# Interface edits in a minibinder against a bacterial 4Fe-4S ferredoxin-type protein

The target is a bacterial 4Fe-4S ferredoxin-type domain-containing protein.

Target sequence: MSGNRFLRPPGARTEKEFLSRCLQCGQCAQVCIFDCIVMHTGFNPFVAGTPEINPKIAACHLCMRCSAICPSDALHDIPIEQVRMGFAEIDRKKCYQWAEFLLCRSCYERCPIKWVAMELERGEYPVITDKCAGCGLCEHVCPAKAIIVTPTRYVDAGRKNDGGK

Starting binder sequence: DEELKELIEHMFEIFYNLYRYLYTSLKKSKSKKEKKEIIKMFRRMYIKHLIKHTIYIIIILIKKLQ

All structures and outcomes here are computed predictions, and none has been confirmed by experiment.

## Round 1: Y56R

Y56R is predicted to impair binding relative to the starting design. Binder Tyr56, on helix 2, hydrogen-bonds to the backbone of target Phe43 and rests against target Pro45. The arginine variant cannot be placed reliably, so its contacts are unknown. A flexible, charged side chain probably substitutes poorly for a ring that covers proline while positioning a hydroxyl. The starting design remains the current lead.

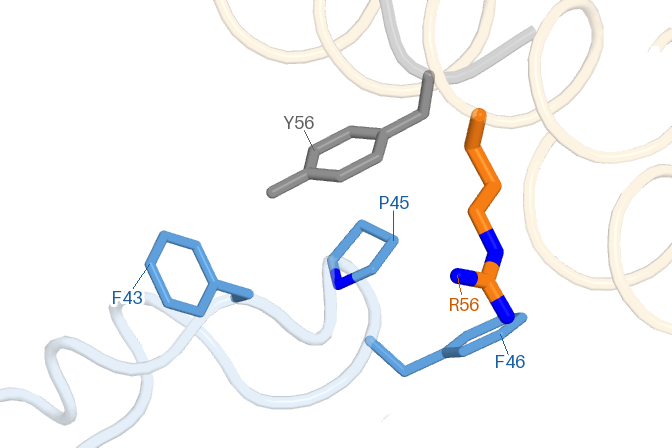
Y56R beside target Phe43, Pro45 and Phe46, with the old side chain gray, the new one orange and target residues blue. Dashes in these pictures mark polar contacts in a single prediction; the discussion ignores those that don't recur across predictions.

## Round 2: L18F

L18F underperforms in silico by a wide margin. In the current lead, Leu18 on helix 1 makes a hydrophobic contact with Leu23 in a target loop. With phenylalanine, no dependable binding arrangement emerges. Both side chains are nonpolar, which suggests that the difficulty lies in the size or shape of the ring. Leu18 is retained.

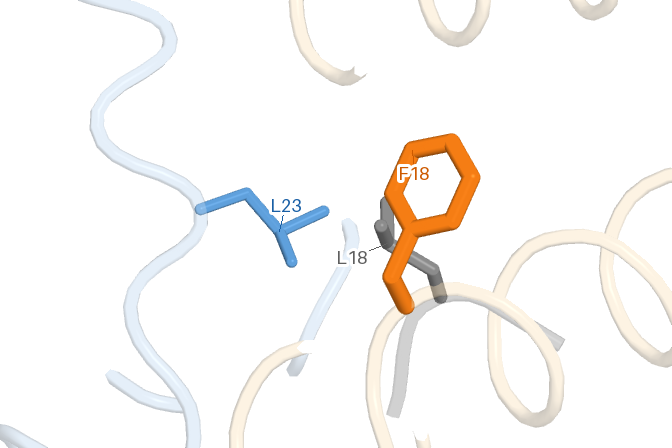
L18F next to target Leu23.

## Round 3: H10Y and M45S

Together, H10Y and M45S are computed to be unfavorable. Binder Tyr10 keeps the histidine's contacts with target Leu19 and Phe46, and adds packing and a backbone hydrogen bond at target Lys16. Binder Ser45 still touches target Leu23 and now bonds to its backbone, but lacks the methionine's contact with target Cys25.

Elsewhere, binder Asn17 gains a hydrogen bond to target Ser20, while binder His49 and Tyr56 lose their bonds to the target backbone and binder Leu7 leaves target Pro45. These losses may outweigh the gains, although neither edit can be blamed individually. Both are discarded.

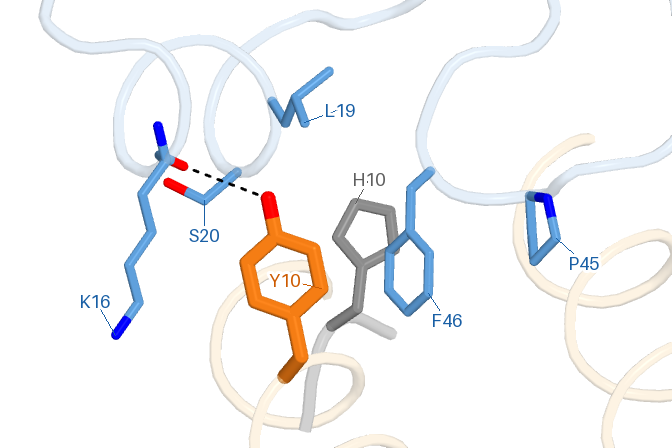
H10Y among target Lys16, Leu19, Ser20, Pro45 and Phe46.

## Round 4: L18S and Y21Q

The combination of L18S and Y21Q is predicted to weaken binding greatly. Binder Leu18 and Tyr21, one turn apart on helix 1, lie against target Leu23 and Pro71, respectively. The variant's position on the target is uncertain. Smaller, more polar side chains plausibly leave these nonpolar residues poorly covered, but the share of each edit is unresolved. The current lead stands.

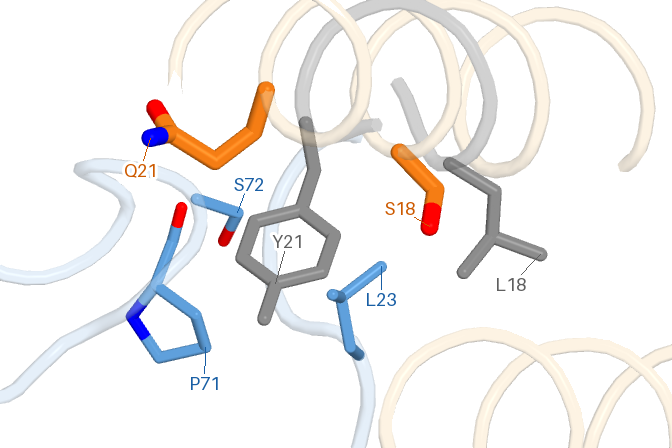
L18S and Y21Q, with the variant superposed on the earlier design's pose, near target Leu23, Pro71 and Ser72.

## Round 5: H10Q

The H10Q variant is inferior by the score. Binder His10 touches both target Leu19, in a helix, and target Phe46, in a loop. Glutamine yields no trustworthy model of the complex. It can form hydrogen bonds much as histidine does, so the compact, flat ring may be what this site favors. His10 stays.

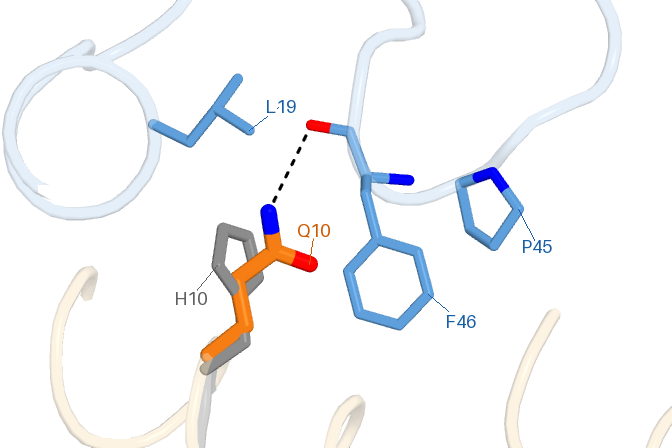
H10Q with target Leu19, Pro45 and Phe46.

## Round 6: M41L and M45Y

Pairing M41L with M45Y is computed to be highly unfavorable. Both methionines sit on binder helix 2 and contact target Cys25, with Met41 also reaching target Pro71 and Met45 reaching target Leu23. The variant has no well-defined placement. Unbranched, flexible methionine may follow this loop surface more easily than branched leucine or bulky tyrosine, though either edit could be responsible. Neither is kept.

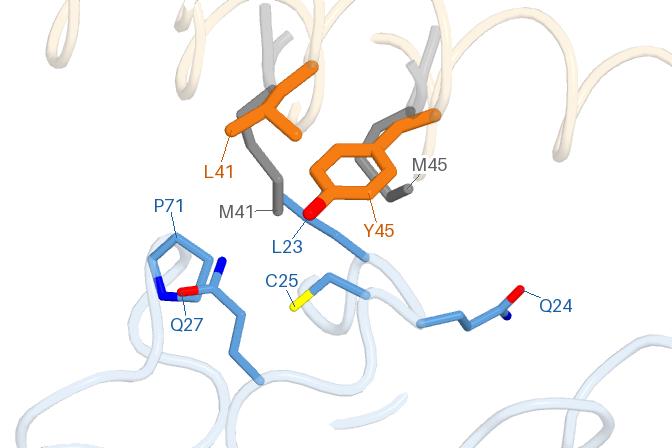
M41L and M45Y facing target Leu23, Gln24, Cys25, Gln27 and Pro71.

## Round 7: L7V and M41I

The design carrying L7V and M41I underperforms in silico. Binder Leu7 spans target Pro45 and Phe46, whereas the shorter Val7 reaches only Phe46. Binder Ile41 gives up the methionine's packing on target Cys25 and Pro71 and merely grazes target Gln27. The hydrogen bond from binder Tyr56 to target Phe43 also disappears. Thinner packing on both helices is a likely explanation, and both edits are dropped.

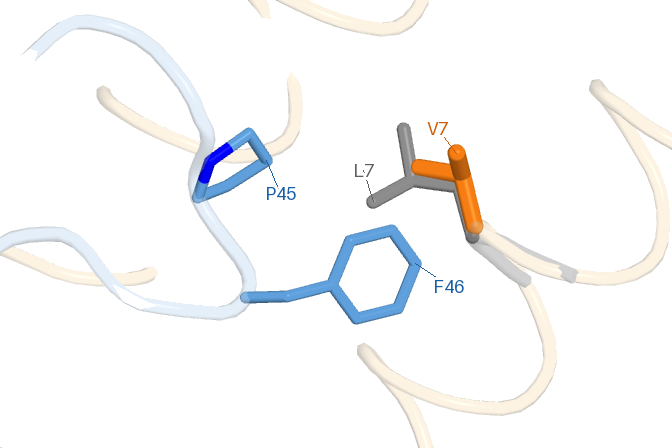
L7V beside target Pro45 and Phe46.

## Round 8: H10L and Y56M

H10L with Y56M is predicted to impair binding severely. The edits remove two binder rings that meet the same target loop: His10 lies against target Phe46, while Tyr56 engages target Phe43 and Pro45. The new complex is too uncertain for contacts to be assigned. Neither replacement is aromatic, and methionine lacks the tyrosine's hydroxyl, so hydrophobicity alone appears insufficient for this pair. The current lead is unchanged.

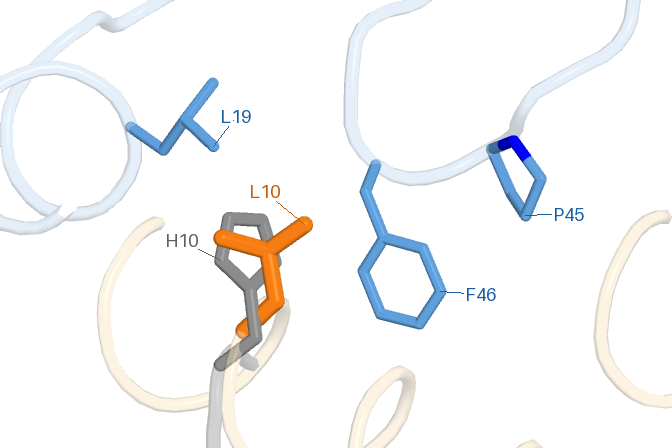
H10L near target Leu19, Pro45 and Phe46.

## Round 9: N17H

N17H is predicted to strengthen binding. Binder Asn17, on helix 1, hydrogen-bonds to the backbone of target Ser20 and leans on target Arg21. His17 loses that bond, keeps the arginine contact and also reaches target Ser72. The broader face of the imidazole may provide enough packing to more than repay the hydrogen bond. N17H is carried forward in the current lead.

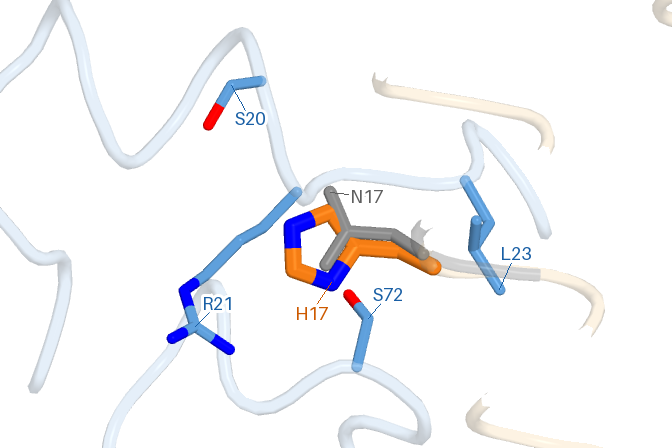
N17H among target Ser20, Arg21, Leu23 and Ser72.

## Round 10: H49S

H49S is computed to be unfavorable. From helix 2, binder His49 hydrogen-bonds to the backbone of target Leu23 and lies against target Gln24. Ser49 makes no persistent contact with the target, and binder Tyr56 also loses packing against target Phe43. Serine is presumably too short to bring its hydroxyl within reach of the loop. His49 is retained.

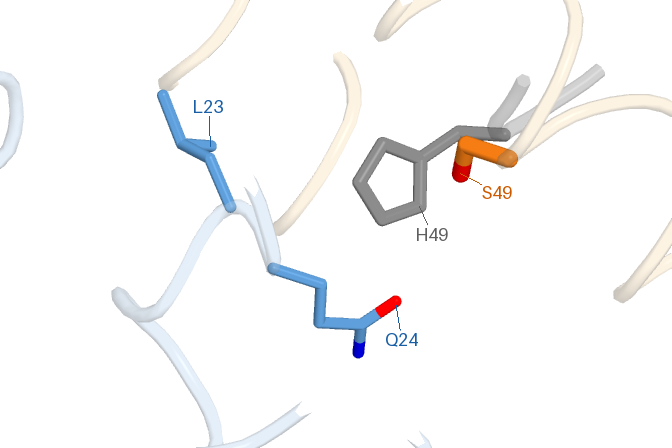
H49S opposite target Leu23 and Gln24.

## Round 11: L18F

Applied to the current lead containing His17, L18F is far inferior by the score. Binder Leu18 still meets target Leu23 before the edit, and the phenylalanine variant again lacks a reliable placement. The agreement with round 2 supports a shape requirement at position 18 that holds with either neighbor at position 17. The edit is not adopted.

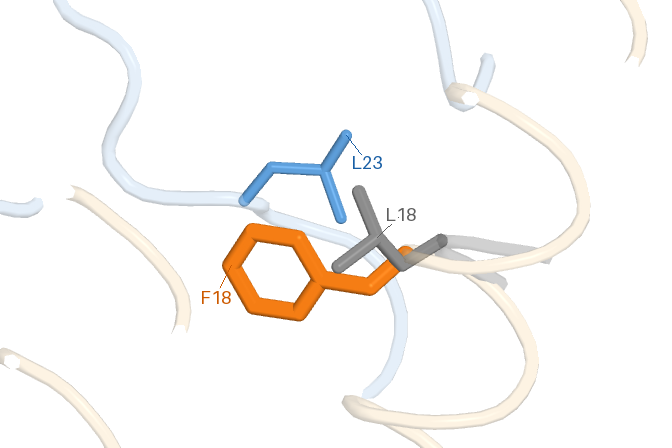
L18F beside target Leu23.

## Round 12: H17E

H17E is predicted to weaken binding. Binder Glu17 retains the histidine's packing against target Arg21 but not against target Ser72, and binder Tyr56 no longer rests on target Phe43. Although a carboxylate might be expected to pair with arginine, no salt bridge appears in the model. Since histidine outperforms both asparagine and glutamate in silico, ring packing may matter more here than complementary charge. His17 remains.

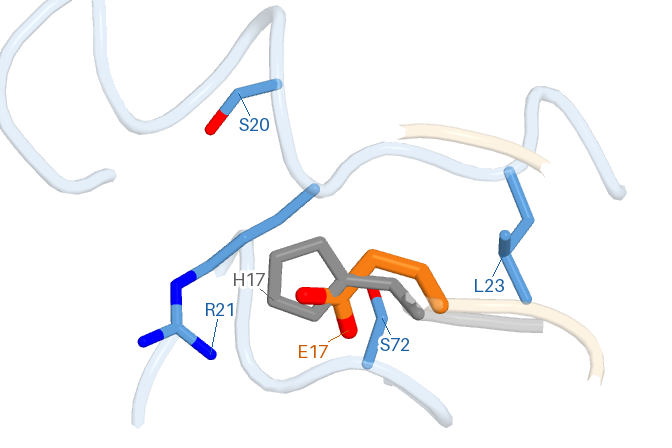
H17E with target Ser20, Arg21, Leu23 and Ser72.

## Round 13: E13D and H53Y

With E13D and H53Y, the design outperforms the current lead in silico. On binder helix 1, Asp13 preserves the glutamate's charge and its contact with target Ser20 using a shorter side chain. On helix 2, neither His53 nor Tyr53 touches the target consistently. Binder Lys52 loses its packing on target Pro45 and its hydrogen bonds to the backbones of target Pro45 and Ala48. The contacts do not explain the gain, and neither edit can be credited alone. Both are carried forward.

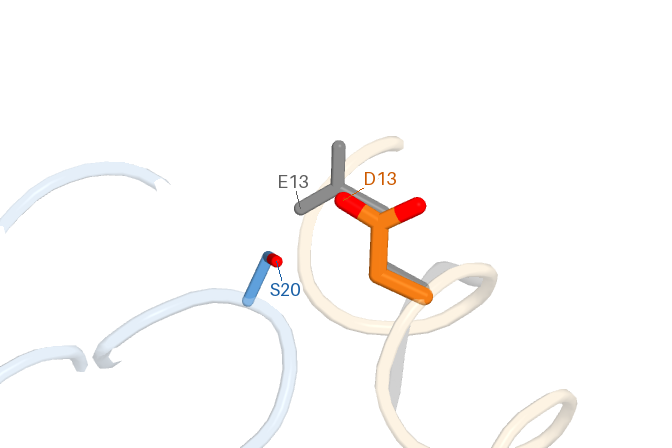
E13D next to target Ser20.

## Round 14: M41F

M41F is predicted to improve binding. In the current lead, binder Met41 contacts target Cys25 and Gln27. Phe41 instead covers target Cys25 and Pro71, while binder Met45 loses its contact with target Leu23. Aromatic faces pack well against both proline and sulfur, which may explain the benefit. The leucine and isoleucine tried here earlier lack such a face, although each came with a second edit. M41F joins the current lead.

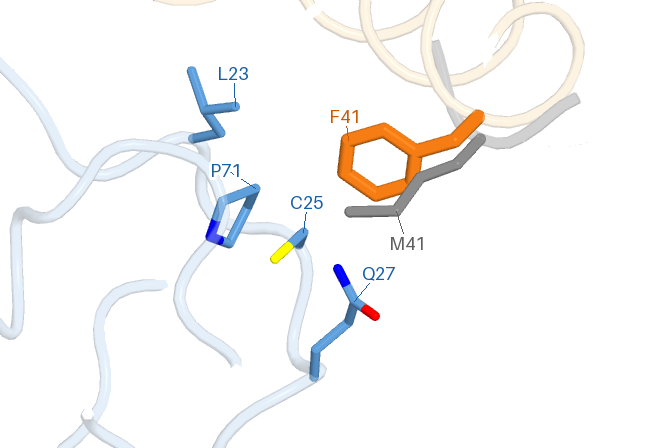
M41F among target Leu23, Cys25, Gln27 and Pro71.

## Round 15: I14V and H17N

I14V combined with H17N is computed to be strongly unfavorable. Binder Ile14 lightly brushes the target from Leu19 through Leu23, and Val14 makes similarly faint contacts, exchanging target Arg21 for Gln24. Binder Asn17 keeps the histidine's contact with target Arg21 and recovers its bond to the target Ser20 backbone.

Binder Lys52 regains its two backbone bonds and binder Tyr53 bonds to target Gln24, but binder His10 loses a bond it now makes to the target Leu19 backbone. Added hydrogen bonds thus do not ensure a better prediction. Round 9 suggests that reverting position 17 contributes, while the role of valine is not isolated. Neither edit is kept.

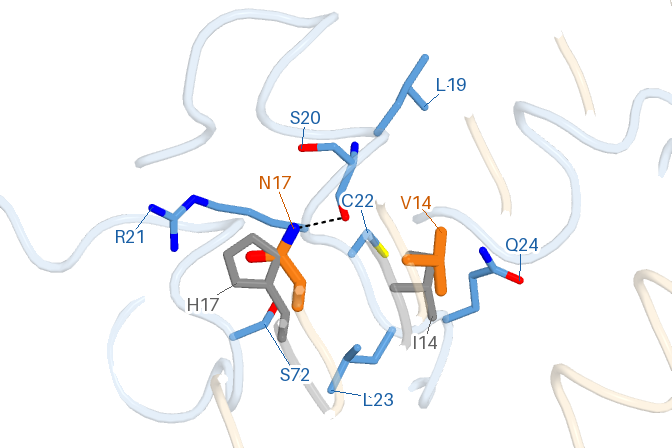
I14V and H17N alongside target Leu19 through Gln24 and Ser72.

## Round 16: H10Q

In this background, H10Q underperforms markedly in silico. Binder His10 hydrogen-bonds to the backbone of target Leu19 while resting on target Phe46. Gln10 directs both its packing and its backbone bond to Phe46, leaving Leu19 behind. New contacts from binder Glu6 to target Phe46 and from binder Lys52 to the target Pro45 backbone do not compensate. Together with round 5, this suggests that histidine is valuable because it bridges two target segments. The edit is discarded.

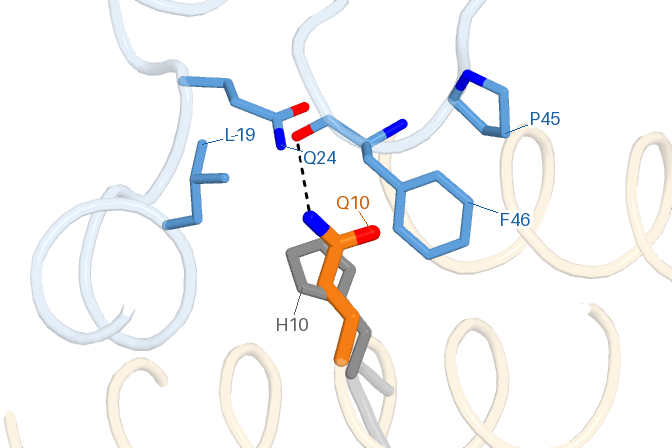
H10Q near target Leu19, Gln24, Pro45 and Phe46.

## Final design and target preferences

The best design is the one from round 14, which carries E13D, N17H, M41F and H53Y. It is far superior to the starting design by the score, and its interface is predicted with confidence.

Final binder sequence: DEELKELIEHMFDIFYHLYRYLYTSLKKSKSKKEKKEIIKFFRRMYIKHLIKYTIYIIIILIKKLQ

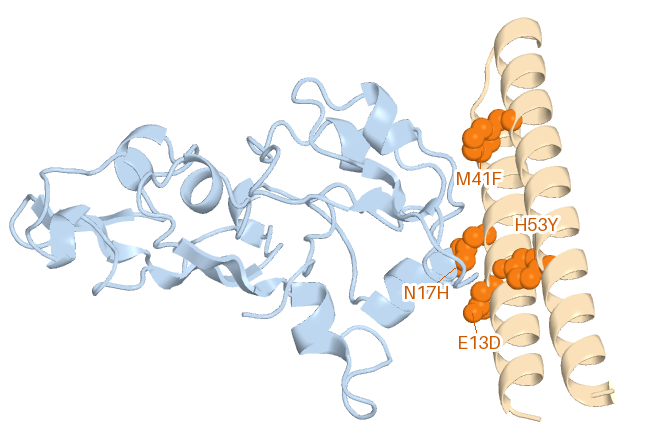
The final complex, with the target pale blue, the binder pale orange and side chains that differ from the start as orange spheres.

The predictions favor two helices that cover the target's nonpolar loop residues and hydrogen-bond to its backbone. On binder helix 1, they favor Leu7 against target Pro45 and Phe46, His10 between target Leu19 and Phe46, and a histidine ring at position 17 against target Arg21. Binder Leu18 supplies an aliphatic partner for target Leu23, and binder Tyr21 an aromatic one for target Pro71. The evidence for positions 7 and 21 comes only from paired edits.

On binder helix 2, the predictions favor aromatic Phe41 over target Cys25 and Pro71, with flexible Met45 nearby, although the latter is never varied alone. Binder His49 and Tyr56 each combine ring packing with a backbone hydrogen bond, at target Leu23 and Phe43, respectively. Binder Lys48 and Lys52 bond to target Gln24 but are untested, and binder Asp13 and Tyr53 are supported only as a pair.

The predictions argue against phenylalanine at binder position 18, and against trading the rings at positions 10, 17, 49 and 56 for the nonaromatic side chains tried, even when these offer a hydrogen bond or an apparently complementary charge.